Scientist: The surface our binder covers is mostly helical, with a mix of greasy and acidic side chains and a short strand beside it. It belongs to a STAS domain-containing protein from Cytophagales, and the binder is a helical minibinder of 70 residues.

The target sequence is: MEFKVEKNEQFALIELKETSLNQENSADFESIIRKLFREGYGNMIVEFSSIDELDGFGISVIRKANKICLNELGLFIIVTKDQAIIDQLDGAKIEDLTVMPTVQEAIDAVYLNELENDFQSDEDDEYDHGEYGGGASEEDY

The starting binder is: NNERRRLYLYRRFLRVLRIIYRRLKKSKGDEEEIEEIKRRLKERLMRIINRIENPELRDELIEIADRFFQ

Co-folded model of the target and the binder:
Amino acid sequence: MEFKVEKNEQFALIELKETSLNQENSADFESIIRKLFREGYGNMIVEFSSIDELDGFGISVIRKANKICLNELGLFIIVTKDQAIIDQLDGAKIEDLTVMPTVQEAIDAVYLNELENDFQSDEDDEYDHGEYGGGASEEDY
Amino acid sequence: NNERRRLYLYRRFLRVLRIIYRRLKKSKGDEEEIEEIKRRLKERLMRIINRIENPELRDELIEIADRFFQ
């Protein structure tokens, strides 16, 4: 599978050089995602503009990648303007999948997600000071 | 379309403001201490907003943040 990866503190940008994501290359794509996850990247942006064919194996690996990122409070973002691909992804009912038309908007979404996590983490730390939860809450456990 | 995508980004920003609101409601102290907490929260918020590259979105979020912290 041909691709490029650009990395920074907030995200990994994966530029696919393929025209399809299917049974032949979905395992390679999963390996790329899992490698980036092991390297500490919770936010991943996939430039999908070259992809014009997507099958059930491609959808399955996208669902897995999305779950991996969401479990770490990160975003997995597909960048494409191809309406046929967008319609396929919508029809697959992939929970909380983010699709953006440009890399710039995907980066903005990552920054907003990072901001949300930053404020939520401080609230959780203050609230869960003892690690076992609820002791700091005055109202409800 | 662009309107739907902008709505998505606004919804995420509003979730952040909701988290900040809850934190301010839980804050205890005199008026000066509360104002210090507000200033620190606004500064953190503004640091990320200013990294947003879309200038129209950035300017709108700045305006919303300024009104929120009044």

How do they meet?

Colleague: The binder's first helix runs from target T98 and M100, past L112 and E116, to F119 and E123. Its second helix lies against target Y111, L115 and F119, and the following loop reaches D108. All structures and binding outcomes here come from computation, not measurement. Each design is compared with the parent, the highest-ranked design up to that point.

Scientist: What happens with R12E and R44E? Binder R12 hydrogen-bonds to target N113 and pairs with E116. Binder R44 forms salt bridges with target D118 and D122 and leans on F119.

Colleague: That design comes out behind in the prediction, with no reliable placement on the target. Both mutations put negative charge beside acidic residues, so repulsion is plausible, though their effects can't be separated.

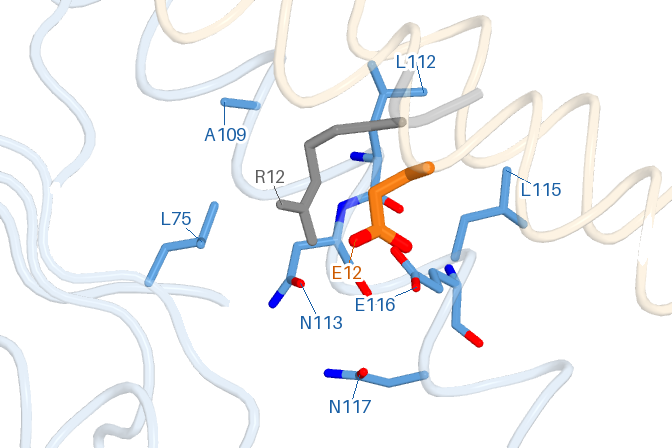
R12E laid onto the parent's pose near target N113 and E116, with the old side chain gray, the new one orange and target residues blue. The close-ups each come from a single predicted structure, whose polar contacts are dashed; only those that persist from model to model count as bonds in the text.

Scientist: How about L9A, F13R, R15M and R51T? Binder L9 rests on target D108, A109 and L112, and F13 on L112. R15 pairs with target E116, while R51 touches Q10 and Y111.

Colleague: It ranks lower, and its binding mode is uncertain. Shrinking L9, bringing a charge near L112 or removing the R15 salt bridge could each contribute.

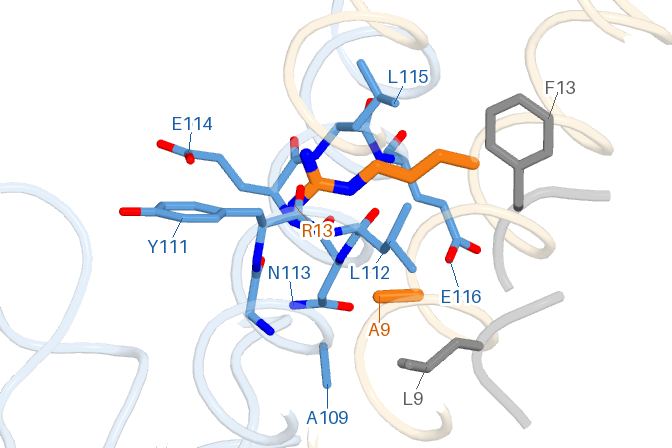
L9A and F13R laid onto the parent's pose near target A109 and L112.

Scientist: Take V16F, K26E, L45R and R51I. Binder V16 sits against target L115, E116 and F119, and L45 against L115 and F119. K26 pairs with target E123, and R51 still meets Q10 and Y111.

Colleague: Computed binding goes down, and no dependable complex emerges. Phenylalanine may crowd the site, arginine may bury a charge, and glutamate may repel E123. No single mutation can be blamed.

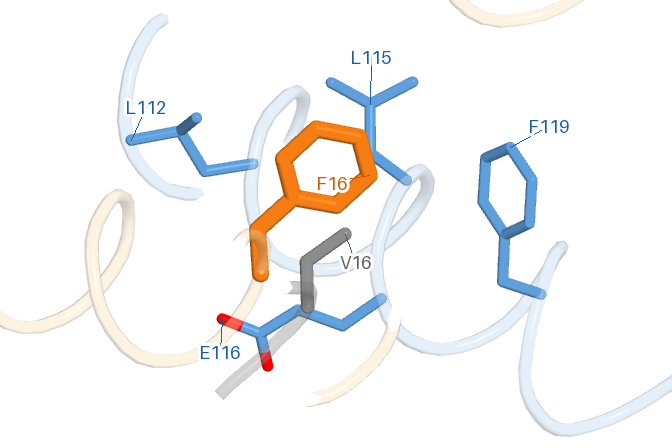
V16F beside target L112, L115, E116 and F119.

Scientist: And R44K alone, at the binder arginine that reaches target D118, F119 and D122?

Colleague: It is predicted to be harmless, with no real gain, so the starting design remains the parent. Lysine keeps both salt bridges and the F119 contact, losing the hydrogen bond to the D118 backbone. A long, positive side chain seems sufficient here.

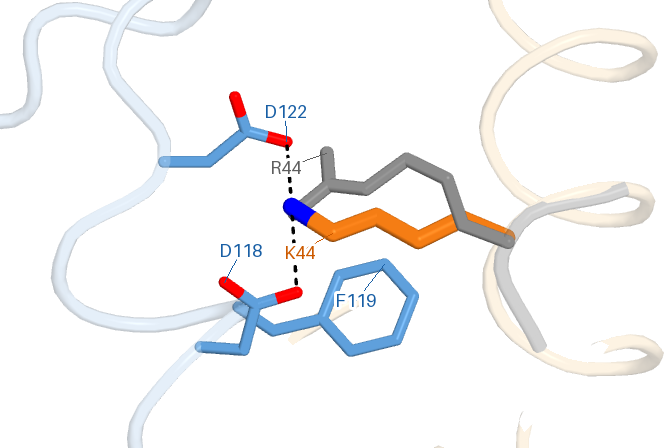
R44K with target D118, F119 and D122.

Scientist: What about R5W? Binder R5, early in the first helix, lies over target M100 and P101.

Colleague: This design comes out ahead in the prediction and becomes the parent. Tryptophan keeps those contacts and extends to target E105. Elsewhere, binder R4 gains a salt bridge with target D90, while F13 eases off L112. The broad ring probably covers the nonpolar methionine and proline better than arginine does.

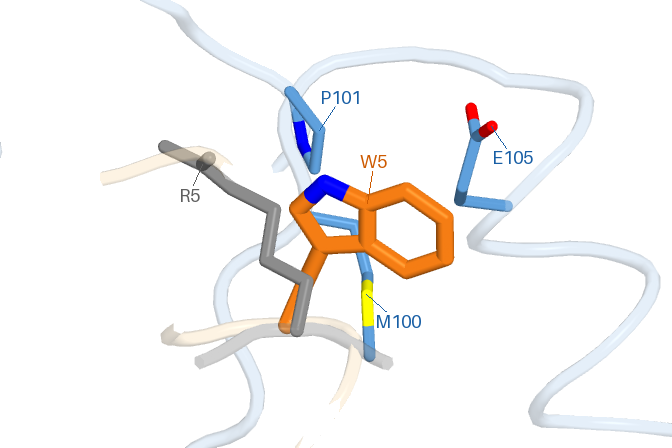
R5W with target M100, P101 and E105.

Scientist: Then W5Y, changing the ring that covers target M100, P101 and E105?

Colleague: It ranks lower, so tryptophan stays. Tyrosine touches the same residues, and the distant salt bridge from binder R23 to target E126 disappears. The smaller ring may cover the patch less fully, but the contacts don't settle it.

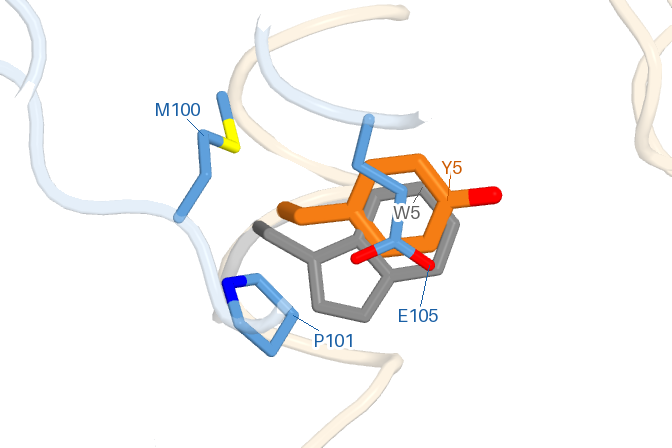
W5Y with target M100, P101 and E105.

Scientist: Consider N54Y, in the loop after the second helix. Binder N54 hydrogen-bonds to target E105 and, through its backbone, to D108.

Colleague: That mutation is predicted to be harmful. Tyrosine only grazes E105, and both hydrogen bonds go, as does the R23 salt bridge with target E126. Added contacts from binder R12 and I19 don't compensate. The compact asparagine likely helps seat the loop against these acidic residues.

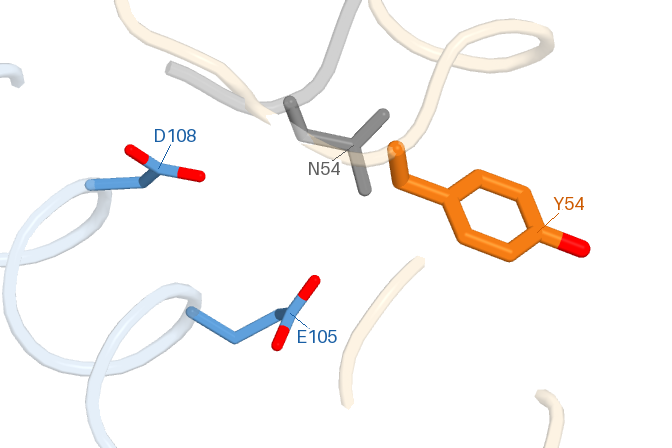
N54Y near target E105 and D108.

Scientist: What does F13L do? In this parent, binder F13 just brushes target L112.

Colleague: Computed binding goes down. Leucine makes no lasting target contact, and its neighbours shift. Binder Y8 loses its hydrogen bond to target T98 and L9 leaves M100, while Y8 picks up A109 and R12 picks up L112. Phenylalanine may therefore help position the first helix, despite touching so little of the target.

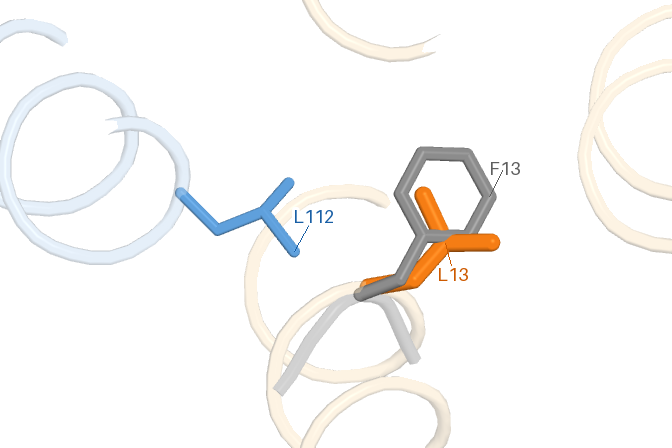
F13L near target L112.

Scientist: How do R4F and I52K fare together? Binder R4 pairs with target D90, and loop residue I52 nestles against D108 and L112.

Colleague: They come out far behind in the prediction, without a trustworthy arrangement of the chains. Phenylalanine cannot make the salt bridge, and lysine brings a charge beside greasy L112, even though acidic D108 is close. Either could be costly.

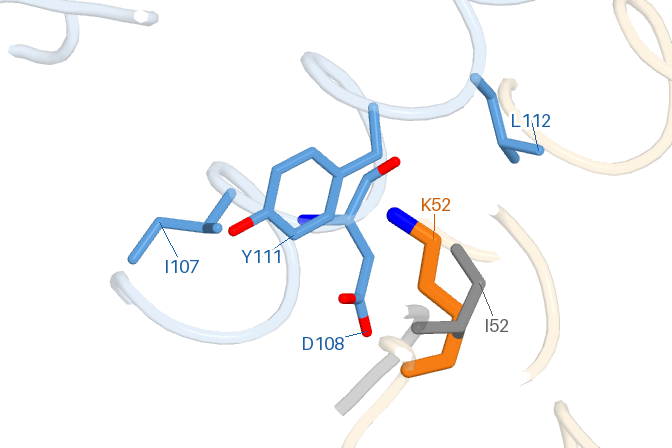
I52K laid onto the parent's pose near target D108, Y111 and L112.

Scientist: And R12M with I52L? Binder R12 has its polar links to target N113 and E116, and I52 still touches D108 and L112.

Colleague: This design ranks much higher and is the new parent. Methionine gives up the polar links and lies against L112 and N113. Leucine keeps the old contacts and adds target Y111, while binder L57 now meets D108. Better nonpolar packing around L112 is the likely reason, but the credit belongs to the pair.

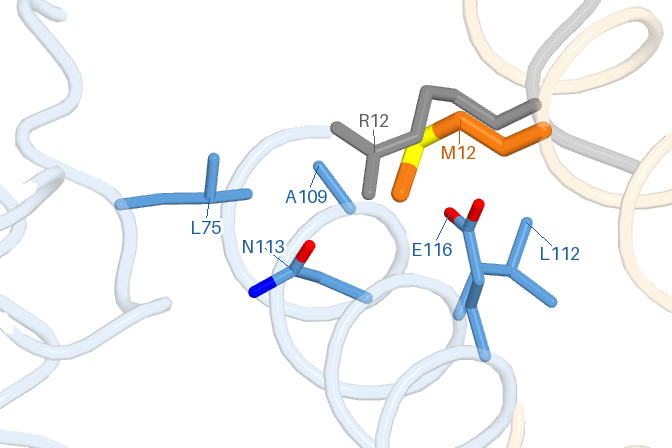
R12M with target L112, N113 and E116.

Scientist: Now K26T, L45N, R51N and L61D. Binder K26 has no persistent partner in this parent. L45 touches target L115 and F119, R51 touches Y111, and L61, in the third helix, touches L112.

Colleague: Computed binding goes down sharply, and the binder's position is unresolved. Replacing the leucines with polar or charged residues probably spoils the hydrophobic contact and may weaken the binder's own core. The other mutations could contribute too.

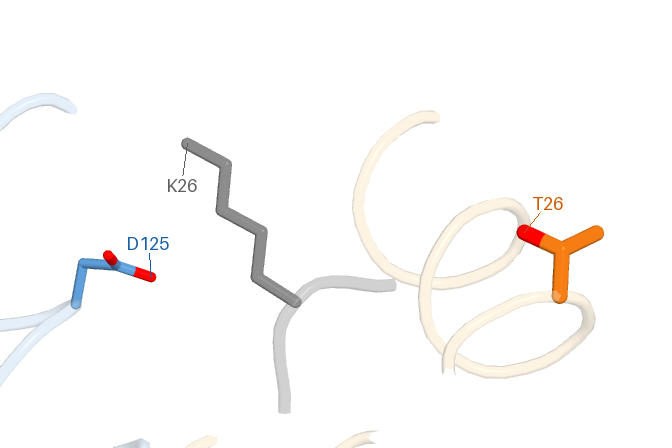
K26T laid onto the parent's pose near target D125.

Scientist: What about L41F, where the binder's second helix meets target F119?

Colleague: The prediction is essentially unchanged, so the parent stays. The new ring also contacts F119. Binder R23 settles against target D122 and E123, but L45 loses F119, so the extra bulk may simply redistribute the packing.

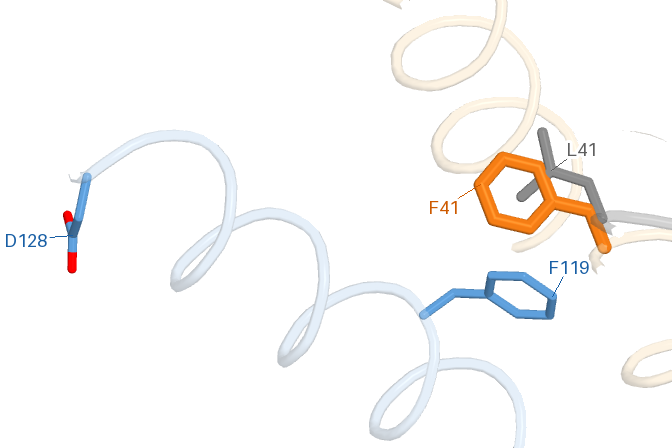
L41F with target F119 and D128.

Scientist: And S27A? That binder loop serine has no stable contact with the target.

Colleague: It ranks level with the parent and isn't kept. Alanine makes no stable contact either, which fits a position outside the interface.

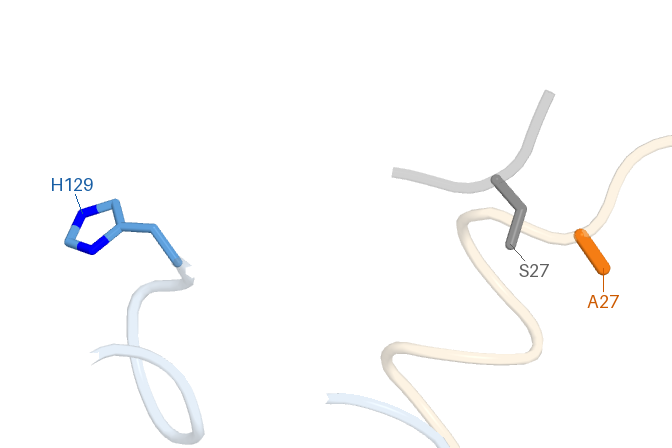
S27A near target H129.

Scientist: How does R51L do, given that binder R51 rests on target Y111?

Colleague: It is predicted to be neutral, and arginine stays. Leucine hardly reaches Y111, suggesting that this contact contributes little.

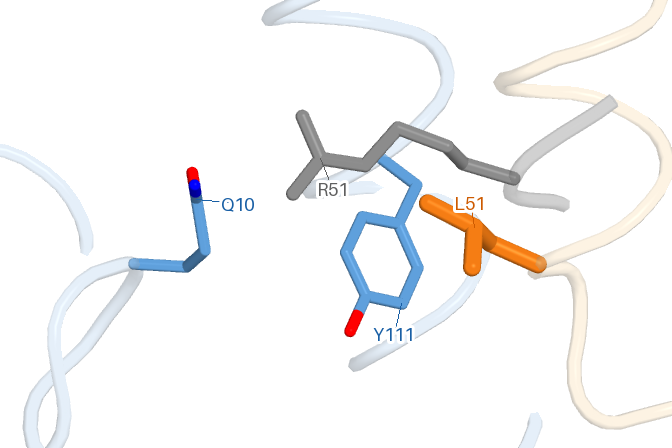
R51L near target Q10 and Y111.

Scientist: Take V16I, R23L, L41F and E53K. Binder V16 touches target L115, E116 and F119, R23 skims D122, and L41 meets F119. E53 lies against target Q104 and I107, with a backbone hydrogen bond to D108.

Colleague: The combination comes out ahead in the prediction, and all of it goes into the new parent. I16 additionally reaches target L112, and L23 lies along D122 and E123. F41 keeps F119, which binder L45 again loses, and K53 keeps the glutamate's contacts. Fuller packing or less negative charge near an acidic target could explain the gain. L41F was neutral alone, and the others aren't isolated.

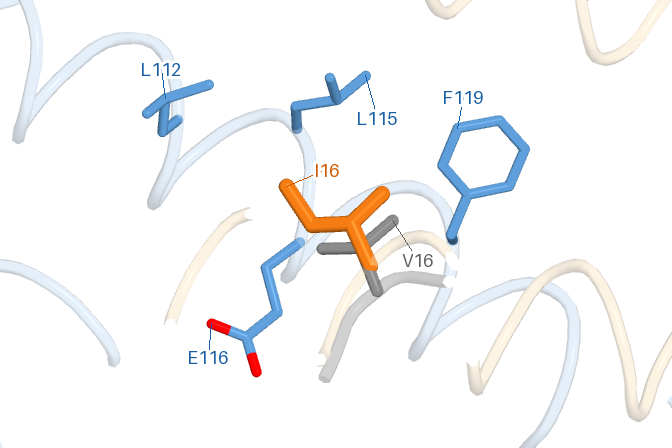
V16I with target L112, L115, E116 and F119.

Scientist: What happens with R44M and L57Y? Binder R44 now leans on target F119 and pairs with D122. L57, in the third helix, touches D108.

Colleague: The pair is predicted to be very harmful, leaving no convincing docked structure. Methionine lacks the charge that lysine preserved at position 44, and tyrosine may be too bulky beside D108. Their separate costs are unknown.

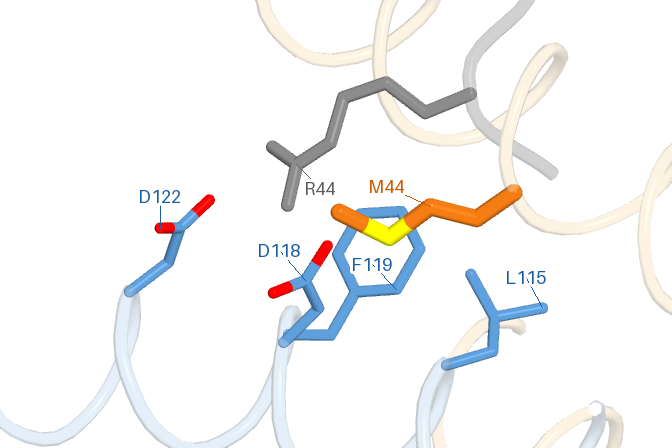
R44M laid onto the parent's pose near target D118, F119 and D122.

Scientist: And K53L? Binder K53 touches target Q104 and I107, and its backbone bonds to D108.

Colleague: Computed binding holds steady, and lysine stays. Leucine makes the same contacts, as glutamate did. The backbone bond survives each change, and positive charge seems unnecessary here.

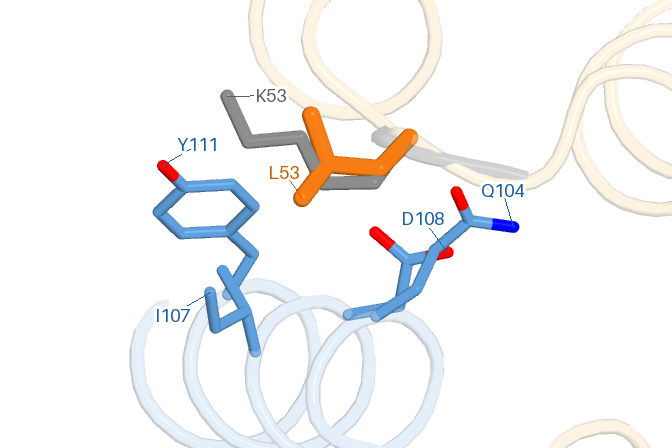
K53L with target Q104, I107 and D108.

Scientist: What about R51K, at the binder arginine against target Y111?

Colleague: It ranks about the same, so the parent is unchanged. Lysine keeps the Y111 contact. Together with the leucine result, that suggests a tolerant position.

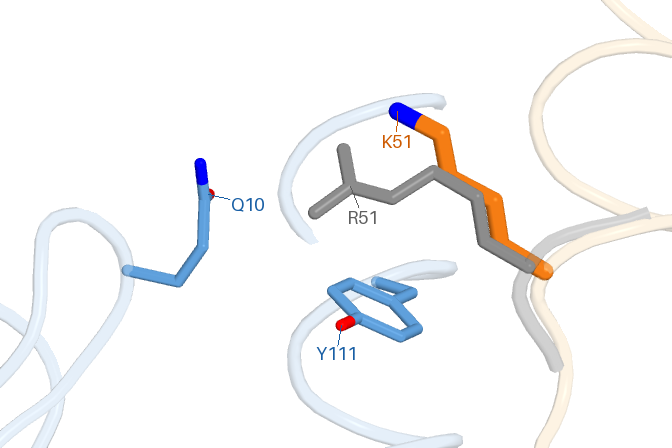
R51K near target Q10 and Y111.

Scientist: Which design is best overall?

Colleague: The one carrying R5W, R12M, V16I, R23L, L41F, I52L and E53K. It comes out far ahead of the start in the prediction, with a confidently modelled interface.

Its sequence is: NNERWRLYLYRMFLRILRIIYRLLKKSKGDEEEIEEIKRRFKERLMRIINRLKNPELRDELIEIADRFFQ

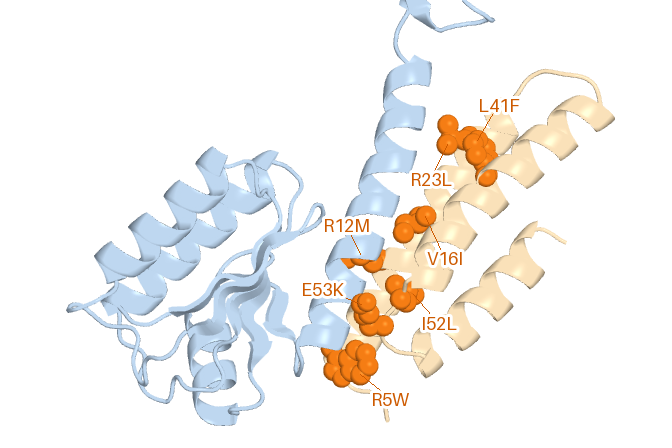
The whole final complex, with the target pale blue, the binder pale orange and side chains that differ from the start as orange spheres.

Scientist: So what does this target want from a binder?

Colleague: The predictions favor nonpolar coverage of target Y111, L112, L115 and F119. Binder L9, M12, I16, I19, I20, L45, I48, L52 and L61 supply it, along with leucine or phenylalanine at 41. They also favor tryptophan at binder position 5 over target M100 and P101, phenylalanine at 13, apparently as a support, and asparagine at 54 for hydrogen bonds to target E105 and D108.

Around that patch, the modelled binder meets acids with positive charges: R4 with target D90, R15 with E116, R22 with E123, and arginine or lysine at 44 with D122. Binder positions 27, 51 and 53 accept the single changes tried.

The predictions argue against a smaller ring at 5, leucine at 13 and tyrosine at 54. Less certainly, since these come from combined mutations, they suggest avoiding new negative charges facing the target's acids, loss of the charge at 44, and polar or charged residues at binder positions 45, 52 and 61.